# An antibody Fv against the phosphocarrier protein HPr

The surface covered by this antibody lay mostly on the strands of HPr, a phosphocarrier protein from Burkholderiaceae, and extended over a turn and the edge of a helix. It mixed exposed aliphatic side chains with charged residues and accessible backbone.

Target sequence: MATVVYFEVGAVWSQSGAYAARDALVETARRFDSDILLIANGRRGNAKDGMAISSLQVRRGTSAQVLASGPDEEAALRALLPLLQEG

Starting Fv: VH: QVQLQESGPGLVKPSQTLSLTCSFSGFSLSTSDYEVGWIRQPSGKGLEWLAHITWVDVENYNPSLKSRLTISKDTSKNQVSLKITSVTAADTAVYFCARALGESGAFASWGQGTLVTVSS VL: DIQMTQSTSSLSASVGDRVTITCRASQSINDNLNWYQQKPGKAVKLLIYWSSNLQSGVPSRFSGSGSGTDYTLTISSLQQEDFATYFCQQESNMLSTFGQGTKLEIK

In silico complex, binder last:
Amino acid sequence: MATVVYFEVGAVWSQSGAYAARDALVETARRFDSDILLIANGRRGNAKDGMAISSLQVRRGTSAQVLASGPDEEAALRALLPLLQEG
Amino acid sequence: QVQLQESGPGLVKPSQTLSLTCSFSGFSLSTSDYEVGWIRQPSGKGLEWLAHITWVDVENYNPSLKSRLTISKDTSKNQVSLKITSVTAADTAVYFCARALGESGAFASWGQGTLVTVSS
Amino acid sequence: DIQMTQSTSSLSASVGDRVTITCRASQSINDNLNWYQQKPGKAVKLLIYWSSNLQSGVPSRFSGSGSGTDYTLTISSLQQEDFATYFCQQESNMLSTFGQGTKLEIK
């Protein structure tokens, strides 16, 4: 069963730093063995795939979910949430 | 060369459980972000989505049928199964399985379908 | 609980015609709309995903457009092989709904 966290997307994702934030998120997500899924704007994307994350079209305040399933799922979420909420 | 094939009982009596299996090749649920879903079509009618299972093992069901549906996967056999409990004549349909792209959720590859008839 | 409506169940047209098929969602779906073609005896074929993106291998005479609640599939010059039933489908928050279908018949 996957671990799910609901959150609001941070301000960096509506700024010029959004490209770097996406790259940092992908790099961090790829360090974990767990499968990680982001859900926003009715879409879903593999957190280890930068194009998939860009397709979600997240902005400051977007209501979103992150799901992780695997041996290190809680550690993955703990590492990723600060990046998603950065503001 | 993605291929999906549905397998089912053909005929089921009312009140029984309908069990369907989707066998696929050309992709794996364990090494990709693909998803597999089930869609049905009663004769002369439209398409009705039933369920899908994601690569993170999240199961999603058509809300109007959720209490009767169970989707599961066996990644070692490249199979996804669907069970529908307490069937009636209204469950008579062609049943399709299909592979959805993980990004869009669009069903890009479909099986040919298997007819299931619910009849006493 | 998003309902998809294709108000036209059957449409007649001639080869060479420009044809549009419409689909309406009960609420805004943020371009999360796909189009499919179904012919008797053939596998269902994805044509368009996310409102306007043409699936690989689909002829360029097919296009999709729309936003919010109103979406269209256009065939710019109808060919004999385009005789089929067309379905729209929305997929939001991992829950999917199909429209009822529009049967395109050769006049």
């Amino acid at each position: 069963m996957a671990t799910v966290v609901y959150f609001e997307v941070g301000a960096v994702w509506s700024q010029s730093g959004a490209y770097a934030a996406r790259d940092a998120l992908v790099e961090t997500a790829r360090r974990f063995d767990s499968d990680i899924l982001l859900i926003a704007n009715g879409r879903r994307g593999n957190a280890k795939d930068g194009m998939a994350i860009s397709s979600l079209q997240v902005r400051r305040g977007t209501s979103a979910q992150v799901l992780a399933s695997g041996p290190d799922e809680e550690a993955a979420l703990r590492a990723l949430l600060p990046l998603l909420q950065e503001g | 060369q993605v291929q999906l094939q549905e397998s089912g009982p053909g005929l089921v009596k009312p009140s029984q459980t309908l069990s369907l299996t989707c066998s696929f090749s050309g992709f794996s649920l364990s090494t990709s972000d693909y998803e597999v879903g089930w869609i049905r079509q009663p004769s002369g009618k439209g398409l009705e989505w039933l369920a899908h299972i994601t690569w993170v093992d999240v199961e999603n069901y058509n809300p109007s049928l959720k209490s009767r549906l169970t989707i599961s996967k066996d990644t070692s056999k490249n199979q996804v199964s669907l069970k529908i409990t307490s069937v009636t004549a209204a469950d008579t349909a062609v049943y399709f399985c299909a592979r959805a792209l993980g990004e869009s959720g669009a069903f890009a590859s479909w099986g040919q379908g298997t007819l299931v008839t619910v009849s006493s | 609980d998003i309902q998809m409506t294709q108000s036209t169940s059957s449409l007649s047209a001639s080869v060479g015609d420009r044809v549009t098929i419409t689909c309406r969602a009960s609420q805004s779906i943020n371009d999360n709309l796909n189009w499919y073609q179904q012919k008797p005896g053939k596998a269902v074929k994805l044509l368009i995903y996310w409102s306007s993106n043409l699936q690989s291998g689909v002829p360029s005479r097919f296009s999709g457009s729309g936003s919010g609640t109103d979406y269209t599939l256009t065939i710019s010059s109808l060919q004999q092989e385009d005789f089929a039933t067309y379905f729209c489908q929305q997929e939001s928050n991992m829950l999917s709904t199909f429209g009822q279908g529009t049967k395109l018949e050769i006049k």

Every structure and binding outcome here came from prediction, and none was measured. Antibody residues carry H: or L: for the heavy or light chain, and target residues have no prefix. Numbering is sequential along each chain, with no antibody scheme applied. Each variant was compared with its parent sequence, the best design up to that point.

## 1. L:N32Y/L:M94Y

Honestly, the L:N32Y/L:M94Y mutant looked like a large step backward in predicted binding. In the parent sequence, L:N32 hydrogen-bonded to R43 and the N41 backbone, while L:M94 lay against I39 and R44. The variant could not be placed reliably on the target. The rings may have crowded these sites, though neither could be blamed individually.

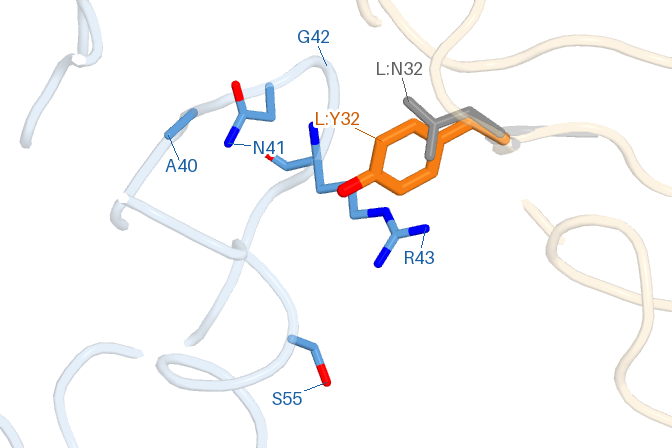
L:N32Y overlaid on the parent pose near A40, N41, G42, R43 and S55, with the old side chain gray, the new one orange and target residues blue. These views use one predicted model apiece and draw its polar contacts as dashes; the text goes by what most predictions agree on, which may be fewer bonds.

## 2. H:W55L/L:N32Q

Under H:W55L/L:N32Q, predicted affinity fell sharply. H:W55 had covered D35 and N46, L:N32 had bonded to N41 and R43, and no dependable complex emerged without them. Leucine offers less surface than an indole, and glutamine's extra methylene could have misplaced the amide.

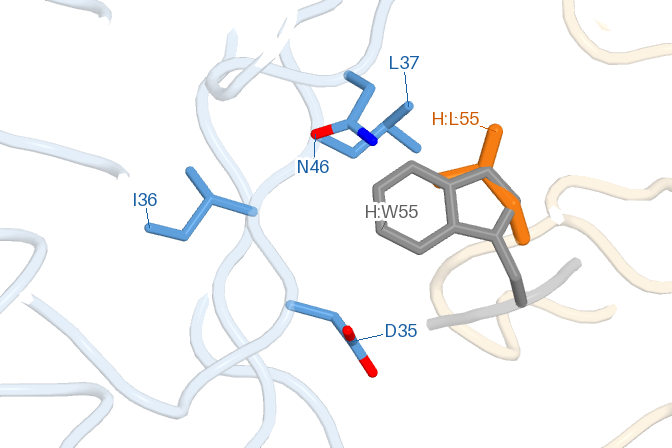
H:W55L overlaid on the parent pose, with D35, I36, L37 and N46.

## 3. H:G102H/L:N32T/L:N93R

The H:G102H/L:N32T/L:N93R variant was one to drop, predicted to bind far worse. H:G102 had grazed R44, and L:N93 had made a backbone-to-backbone hydrogen bond with G42. Threonine may have been too short to replace the L:N32 amide, but the binding mode was too uncertain to separate the mutations.

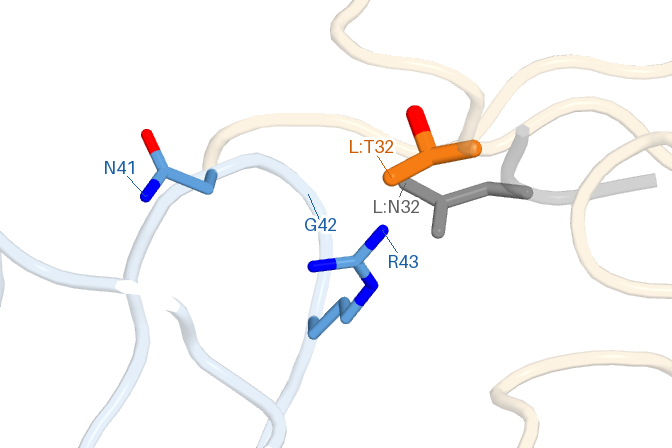
L:N32T beside N41, G42 and R43.

## 4. H:E103N/L:E91D

The H:E103N/L:E91D mutant looked like an improvement in the prediction and became the parent sequence. H:E103 had touched A52 while holding its negative charge near D49, whereas the neutral asparagine paired its backbone with that of R44. L:D91 kept the salt bridge to R44 and added a hydrogen bond from its own backbone.

Elsewhere, H:D33 bonded to N46, H:D57 bonded to S69 and H:V56 reached I36, although L:N32 let go of R43. Reduced repulsion and a better-fitting acid were both plausible contributors.

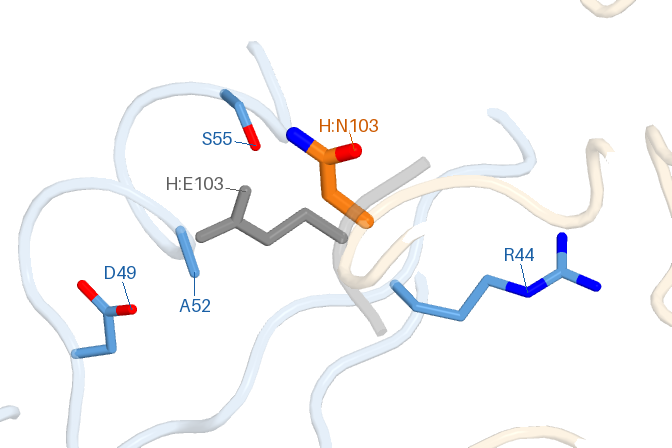
H:E103N with R44, D49, A52 and S55.

## 5. H:S104M/H:G105R

With H:S104M/H:G105R, computed affinity dropped steeply. Both small CDR-H3 residues had only brushed R44, and their replacements left no trustworthy pose. Added bulk, or a positive charge beside the target's arginine, could have been responsible.

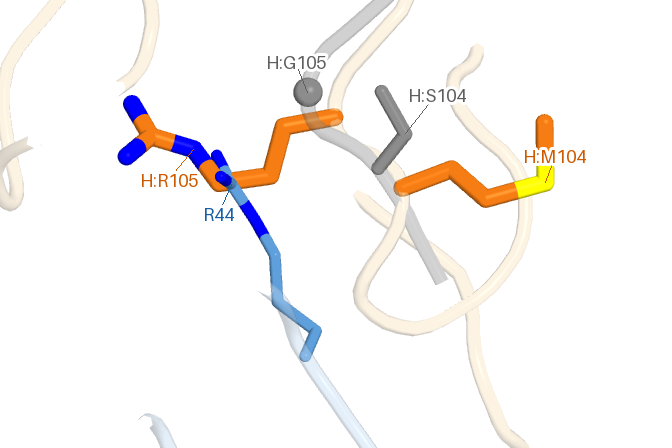
H:S104M/H:G105R overlaid on the parent pose beside R44.

## 6. H:N103S

The H:N103S variant brought no real gain or loss in predicted binding, so asparagine stayed. Serine made the same main-chain hydrogen bond with R44, which suggested that a small, neutral, polar residue sufficed in this background.

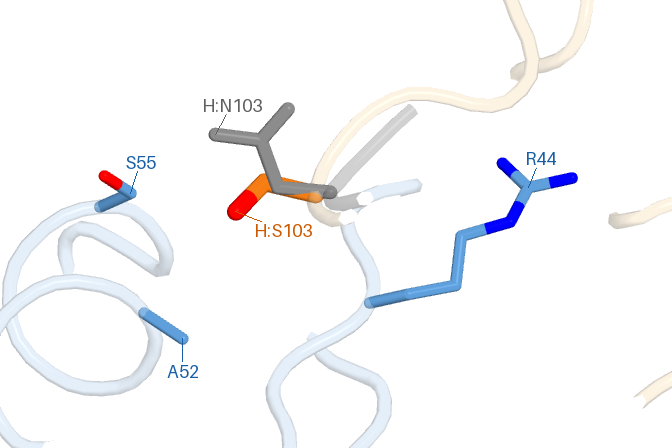
H:N103S with R44, A52 and S55.

## 7. L:M94V

The L:M94V mutant looked like a step backward in modelled binding. Methionine had rested on I39 and R44, which the shorter, branched valine scarcely reached. H:W55 picked up I36, but H:V56 lost it and H:D57 lost its bond to S69. The site seemed to suit a long, flexible hydrophobic side chain.

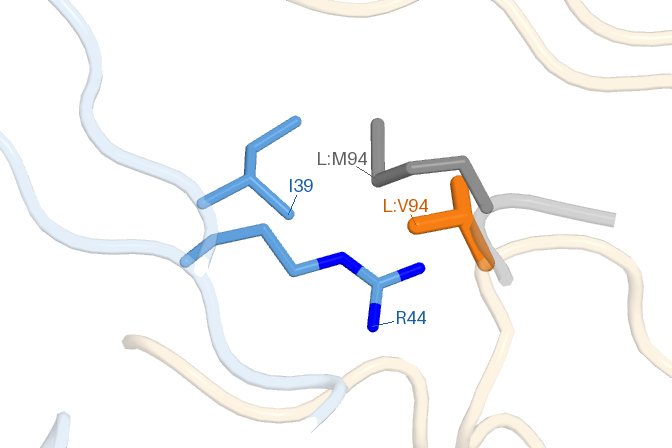
L:M94V beside I39 and R44.

## 8. H:W55R/H:D57F

Under H:W55R/H:D57F, expected affinity moved far downward. The tryptophan had spread across D35, L37 and N46, and the aspartate had hydrogen-bonded to S69. The variant found no convincing orientation. Arginine probably replaced the broad ring poorly despite the nearby D35, and phenylalanine could not supply the polar bond.

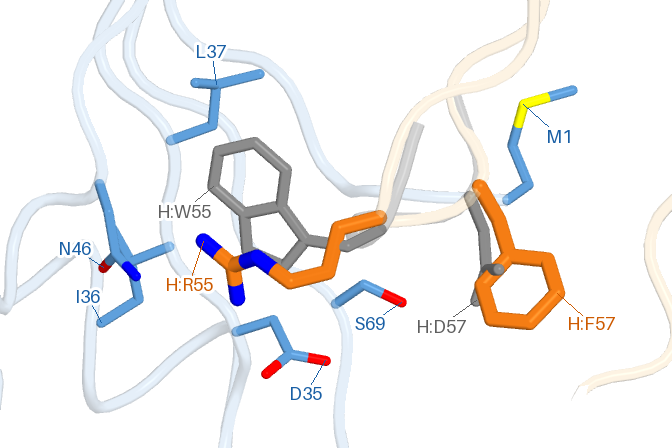
H:W55R/H:D57F overlaid on the parent pose, with M1, D35, I36, L37, N46 and S69.

## 9. H:E35D/H:N103H/L:D91E

The H:E35D/H:N103H/L:D91E variant was discarded, with much weaker predicted binding. All three positions had engaged R44, the acids through salt bridges, and the new complex was too uncertain to read. Both acids kept their charge, so altered reach or the bulk of histidine seemed the likelier causes.

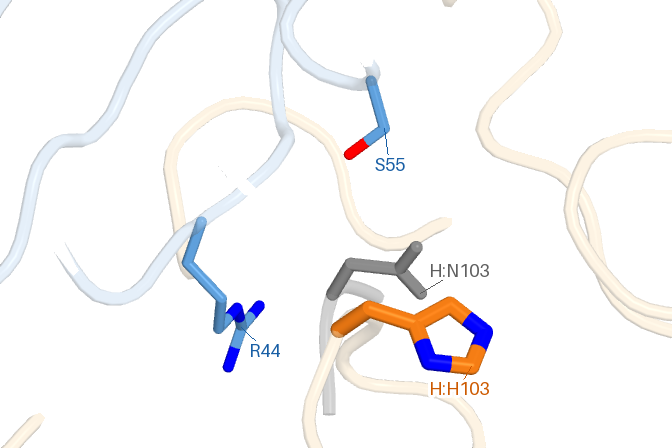
H:N103H with R44 and S55.

## 10. H:V56Y/L:S92T

Frankly, the H:V56Y/L:S92T mutant looked like a major setback in the prediction. H:V56 had sat against D35, I36 and L37, while L:S92 had skimmed G42. No reliable pose remained. Tyrosine may have overfilled the valine's site, though the threonine could not be ruled out.

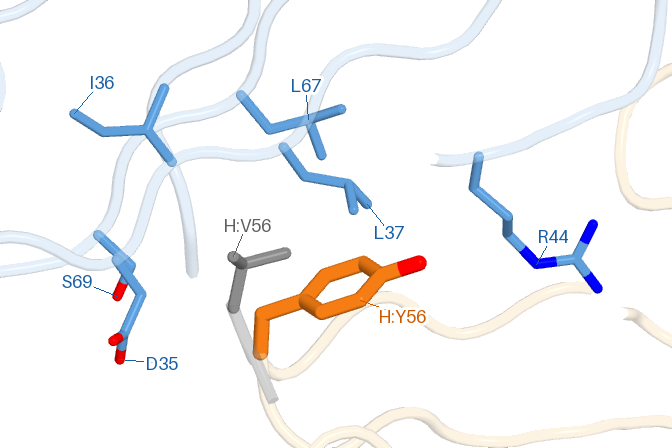
H:V56Y with D35, I36, L37, R44, L67 and S69.

## 11. H:G102T/H:A108D/L:S92Y

Under H:G102T/H:A108D/L:S92Y, predicted affinity moved upward, and all three mutations entered the parent sequence. Where serine had hardly met G42, L:Y92 lay against both N41 and G42. A glycine turn leaves its backbone exposed, which can suit a flat ring. H:T102 gave up glycine's slight touch on R44, and position H:108 made no lasting contact before or after.

L:N30 took over from L:N32 in bonding to the N41 backbone, and L:W50 met S55. Against that, H:N103 lost its backbone bond with R44, and H:D33 came near the like-charged D49.

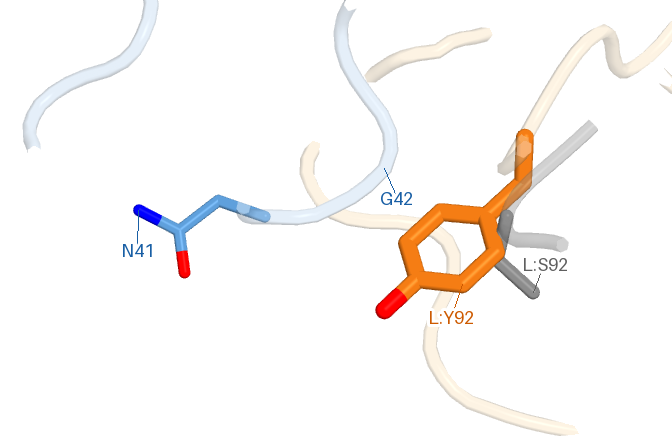
L:S92Y beside N41 and G42.

## 12. H:H52W/L:M94Y

The H:H52W/L:M94Y variant was a reject, computed to bind far worse. H:H52 had sat at the fringe of R44, with L:M94 against R44 and I39. The larger rings gave no credible complex, perhaps because they crowded the arginine. As in variant 1, L:M94Y had a companion mutation, so its own cost stayed unknown.

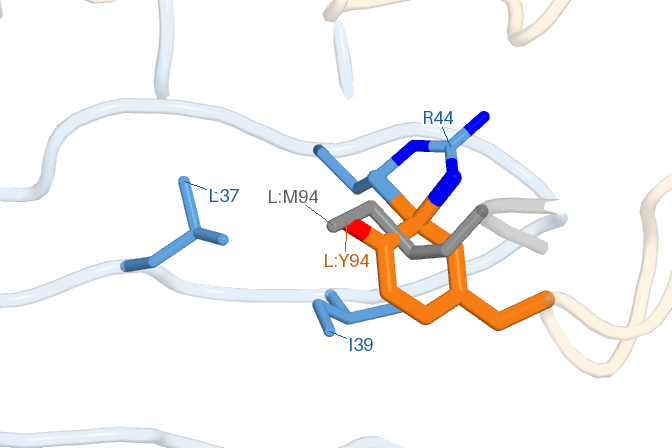
L:M94Y with L37, I39 and R44.

## 13. H:D108A

The H:D108A mutant looked like an improvement in predicted binding, and the restored alanine was carried forward. Neither residue held a steady contact with the target, so direct contacts did not explain the gain. H:D33 was no longer close to D49, which hinted at an indirect effect on loop position.

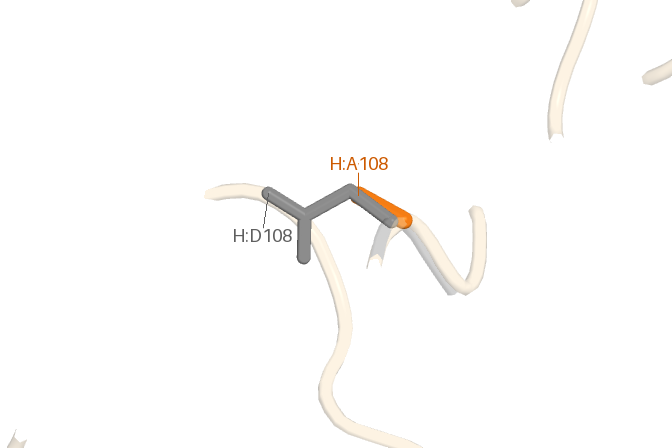
H:D108A, with no target residue near enough to draw.

## 14. H:W55H/L:N30S/L:N32G

With H:W55H/L:N30S/L:N32G, modelled affinity plunged. H:W55 had spanned D35, I36, L37 and N46, L:N30 had bonded to the N41 backbone, and L:N32 had leaned on G42. The variant had no well-defined placement, plausibly because smaller side chains weakened the hold on strand and turn together.

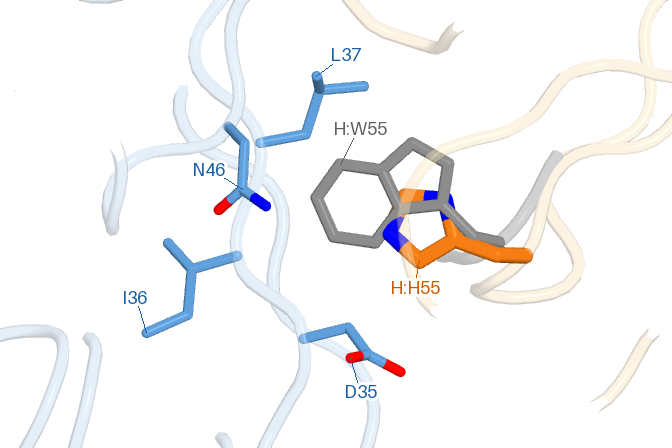
H:W55H overlaid on the parent pose, with D35, I36, L37 and N46.

## 15. H:T54L/L:Y92S

The H:T54L/L:Y92S variant came out about even in predicted binding and was not adopted. Serine kept only a trace of tyrosine's contact with the turn, and L:N30 and H:N103 lost their bonds to the target backbone. H:L54 lightly touched L37 and R44, where threonine had made no steady contact. Meanwhile H:D33, H:V56 and H:D57 gained packing against N46, L67 and M1, respectively. Gains and losses apparently cancelled.

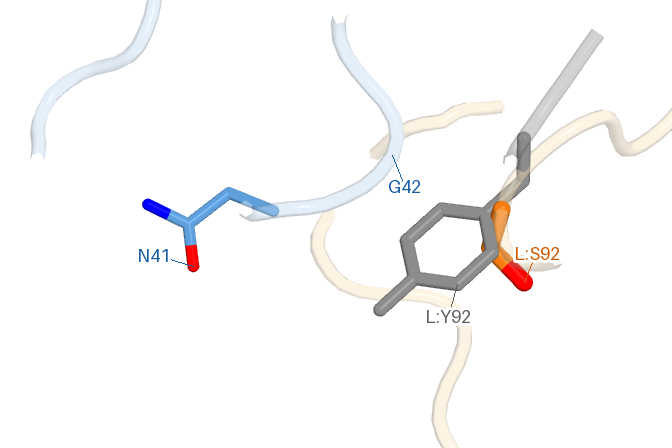
L:Y92S beside N41 and G42.

## 16. H:H52Q/H:G105W

The H:H52Q/H:G105W mutant looked like a long step backward in computed binding. Glutamine, like histidine, only grazed R44. Tryptophan went well beyond glycine's faint contact, pressing on R44 and bonding to its backbone. However, H:N103 lost G45 and N46, and H:D57 lost S69. The ring may have made its contacts at the expense of more useful ones.

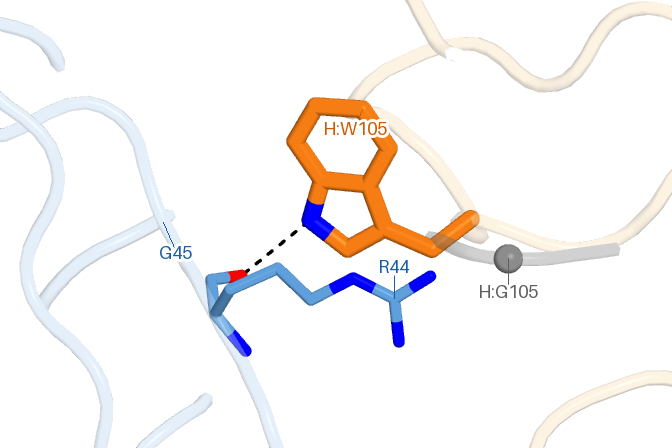
H:G105W with R44 and G45.

## 17. L:Y92S

Under L:Y92S alone, predicted affinity fell a long way. The ring's cover of N41 and G42 shrank to a slight touch on G42, L:N30 released N41, and H:N103 released G45 and N46. New contacts with R44 and L67 did not make up the difference. This isolated the value of the tyrosine and implied that H:T54L had compensated for its absence in variant 15.

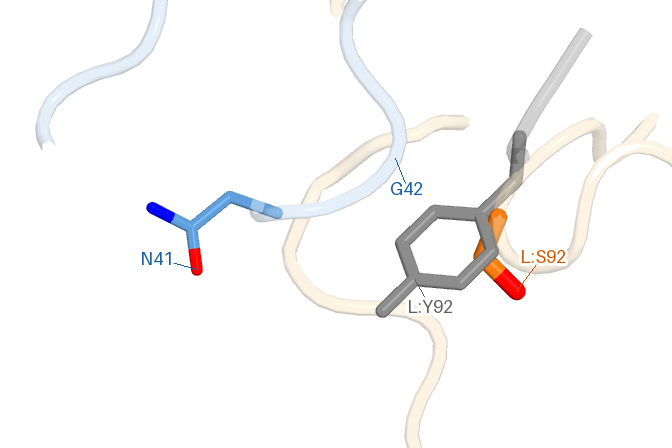
L:Y92S with N41 and G42.

## 18. H:N103I

The H:N103I variant was one to drop, predicted to bind worse. Asparagine had rested on G45 and hydrogen-bonded to the N46 backbone. Isoleucine touched A52 instead, and H:D57 lost its bond to S69. Given the earlier tolerance of serine, the position seemed to prefer a compact polar residue to a branched hydrophobic one.

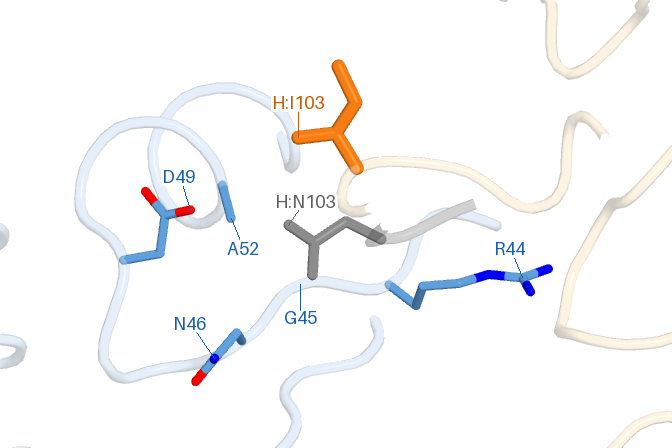
H:N103I with R44, G45, N46, D49 and A52.

## The best design and what the target favored

Variant 13 was the best overall, with a confidently modelled interface and far better predicted binding than the starting Fv. Its net mutations were H:G102T/H:E103N/L:E91D/L:S92Y, although the contribution of H:T102 remained unclear.

Final Fv: VH: QVQLQESGPGLVKPSQTLSLTCSFSGFSLSTSDYEVGWIRQPSGKGLEWLAHITWVDVENYNPSLKSRLTISKDTSKNQVSLKITSVTAADTAVYFCARALTNSGAFASWGQGTLVTVSS VL: DIQMTQSTSSLSASVGDRVTITCRASQSINDNLNWYQQKPGKAVKLLIYWSSNLQSGVPSRFSGSGSGTDYTLTISSLQQEDFATYFCQQDYNMLSTFGQGTKLEIK

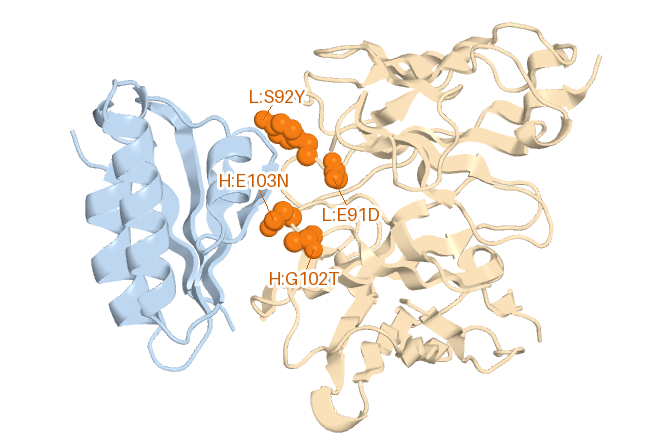
The final complex, with the target pale blue, the binder pale orange and side chains that differ from the start as orange spheres.

The predictions favored a binder that held three neighbouring patches. Around R44, they favored acids at H:E35 and L:D91, the former making a salt bridge and the latter ultimately bonding through its backbone, with the flexible L:M94 reaching I39. On the strand from D35 to L37, they favored a broad aromatic at H:W55 and a compact hydrophobe at H:V56, flanked by hydrogen bonds from H:D33 to N46 and H:D57 to S69. At the turn formed by N41 and G42, they favored the L:Y92 ring, supported by L:N30, L:N32 and L:N93.

Position H:103 did best with a small, neutral, polar side chain, and H:108 did better with alanine than aspartate. Single mutations argued against shortening L:M94 or L:Y92. Combined mutations argued, less directly, against replacing H:W55 or L:N32, placing an acid near D49, or crowding R44 with bulky or positively charged side chains.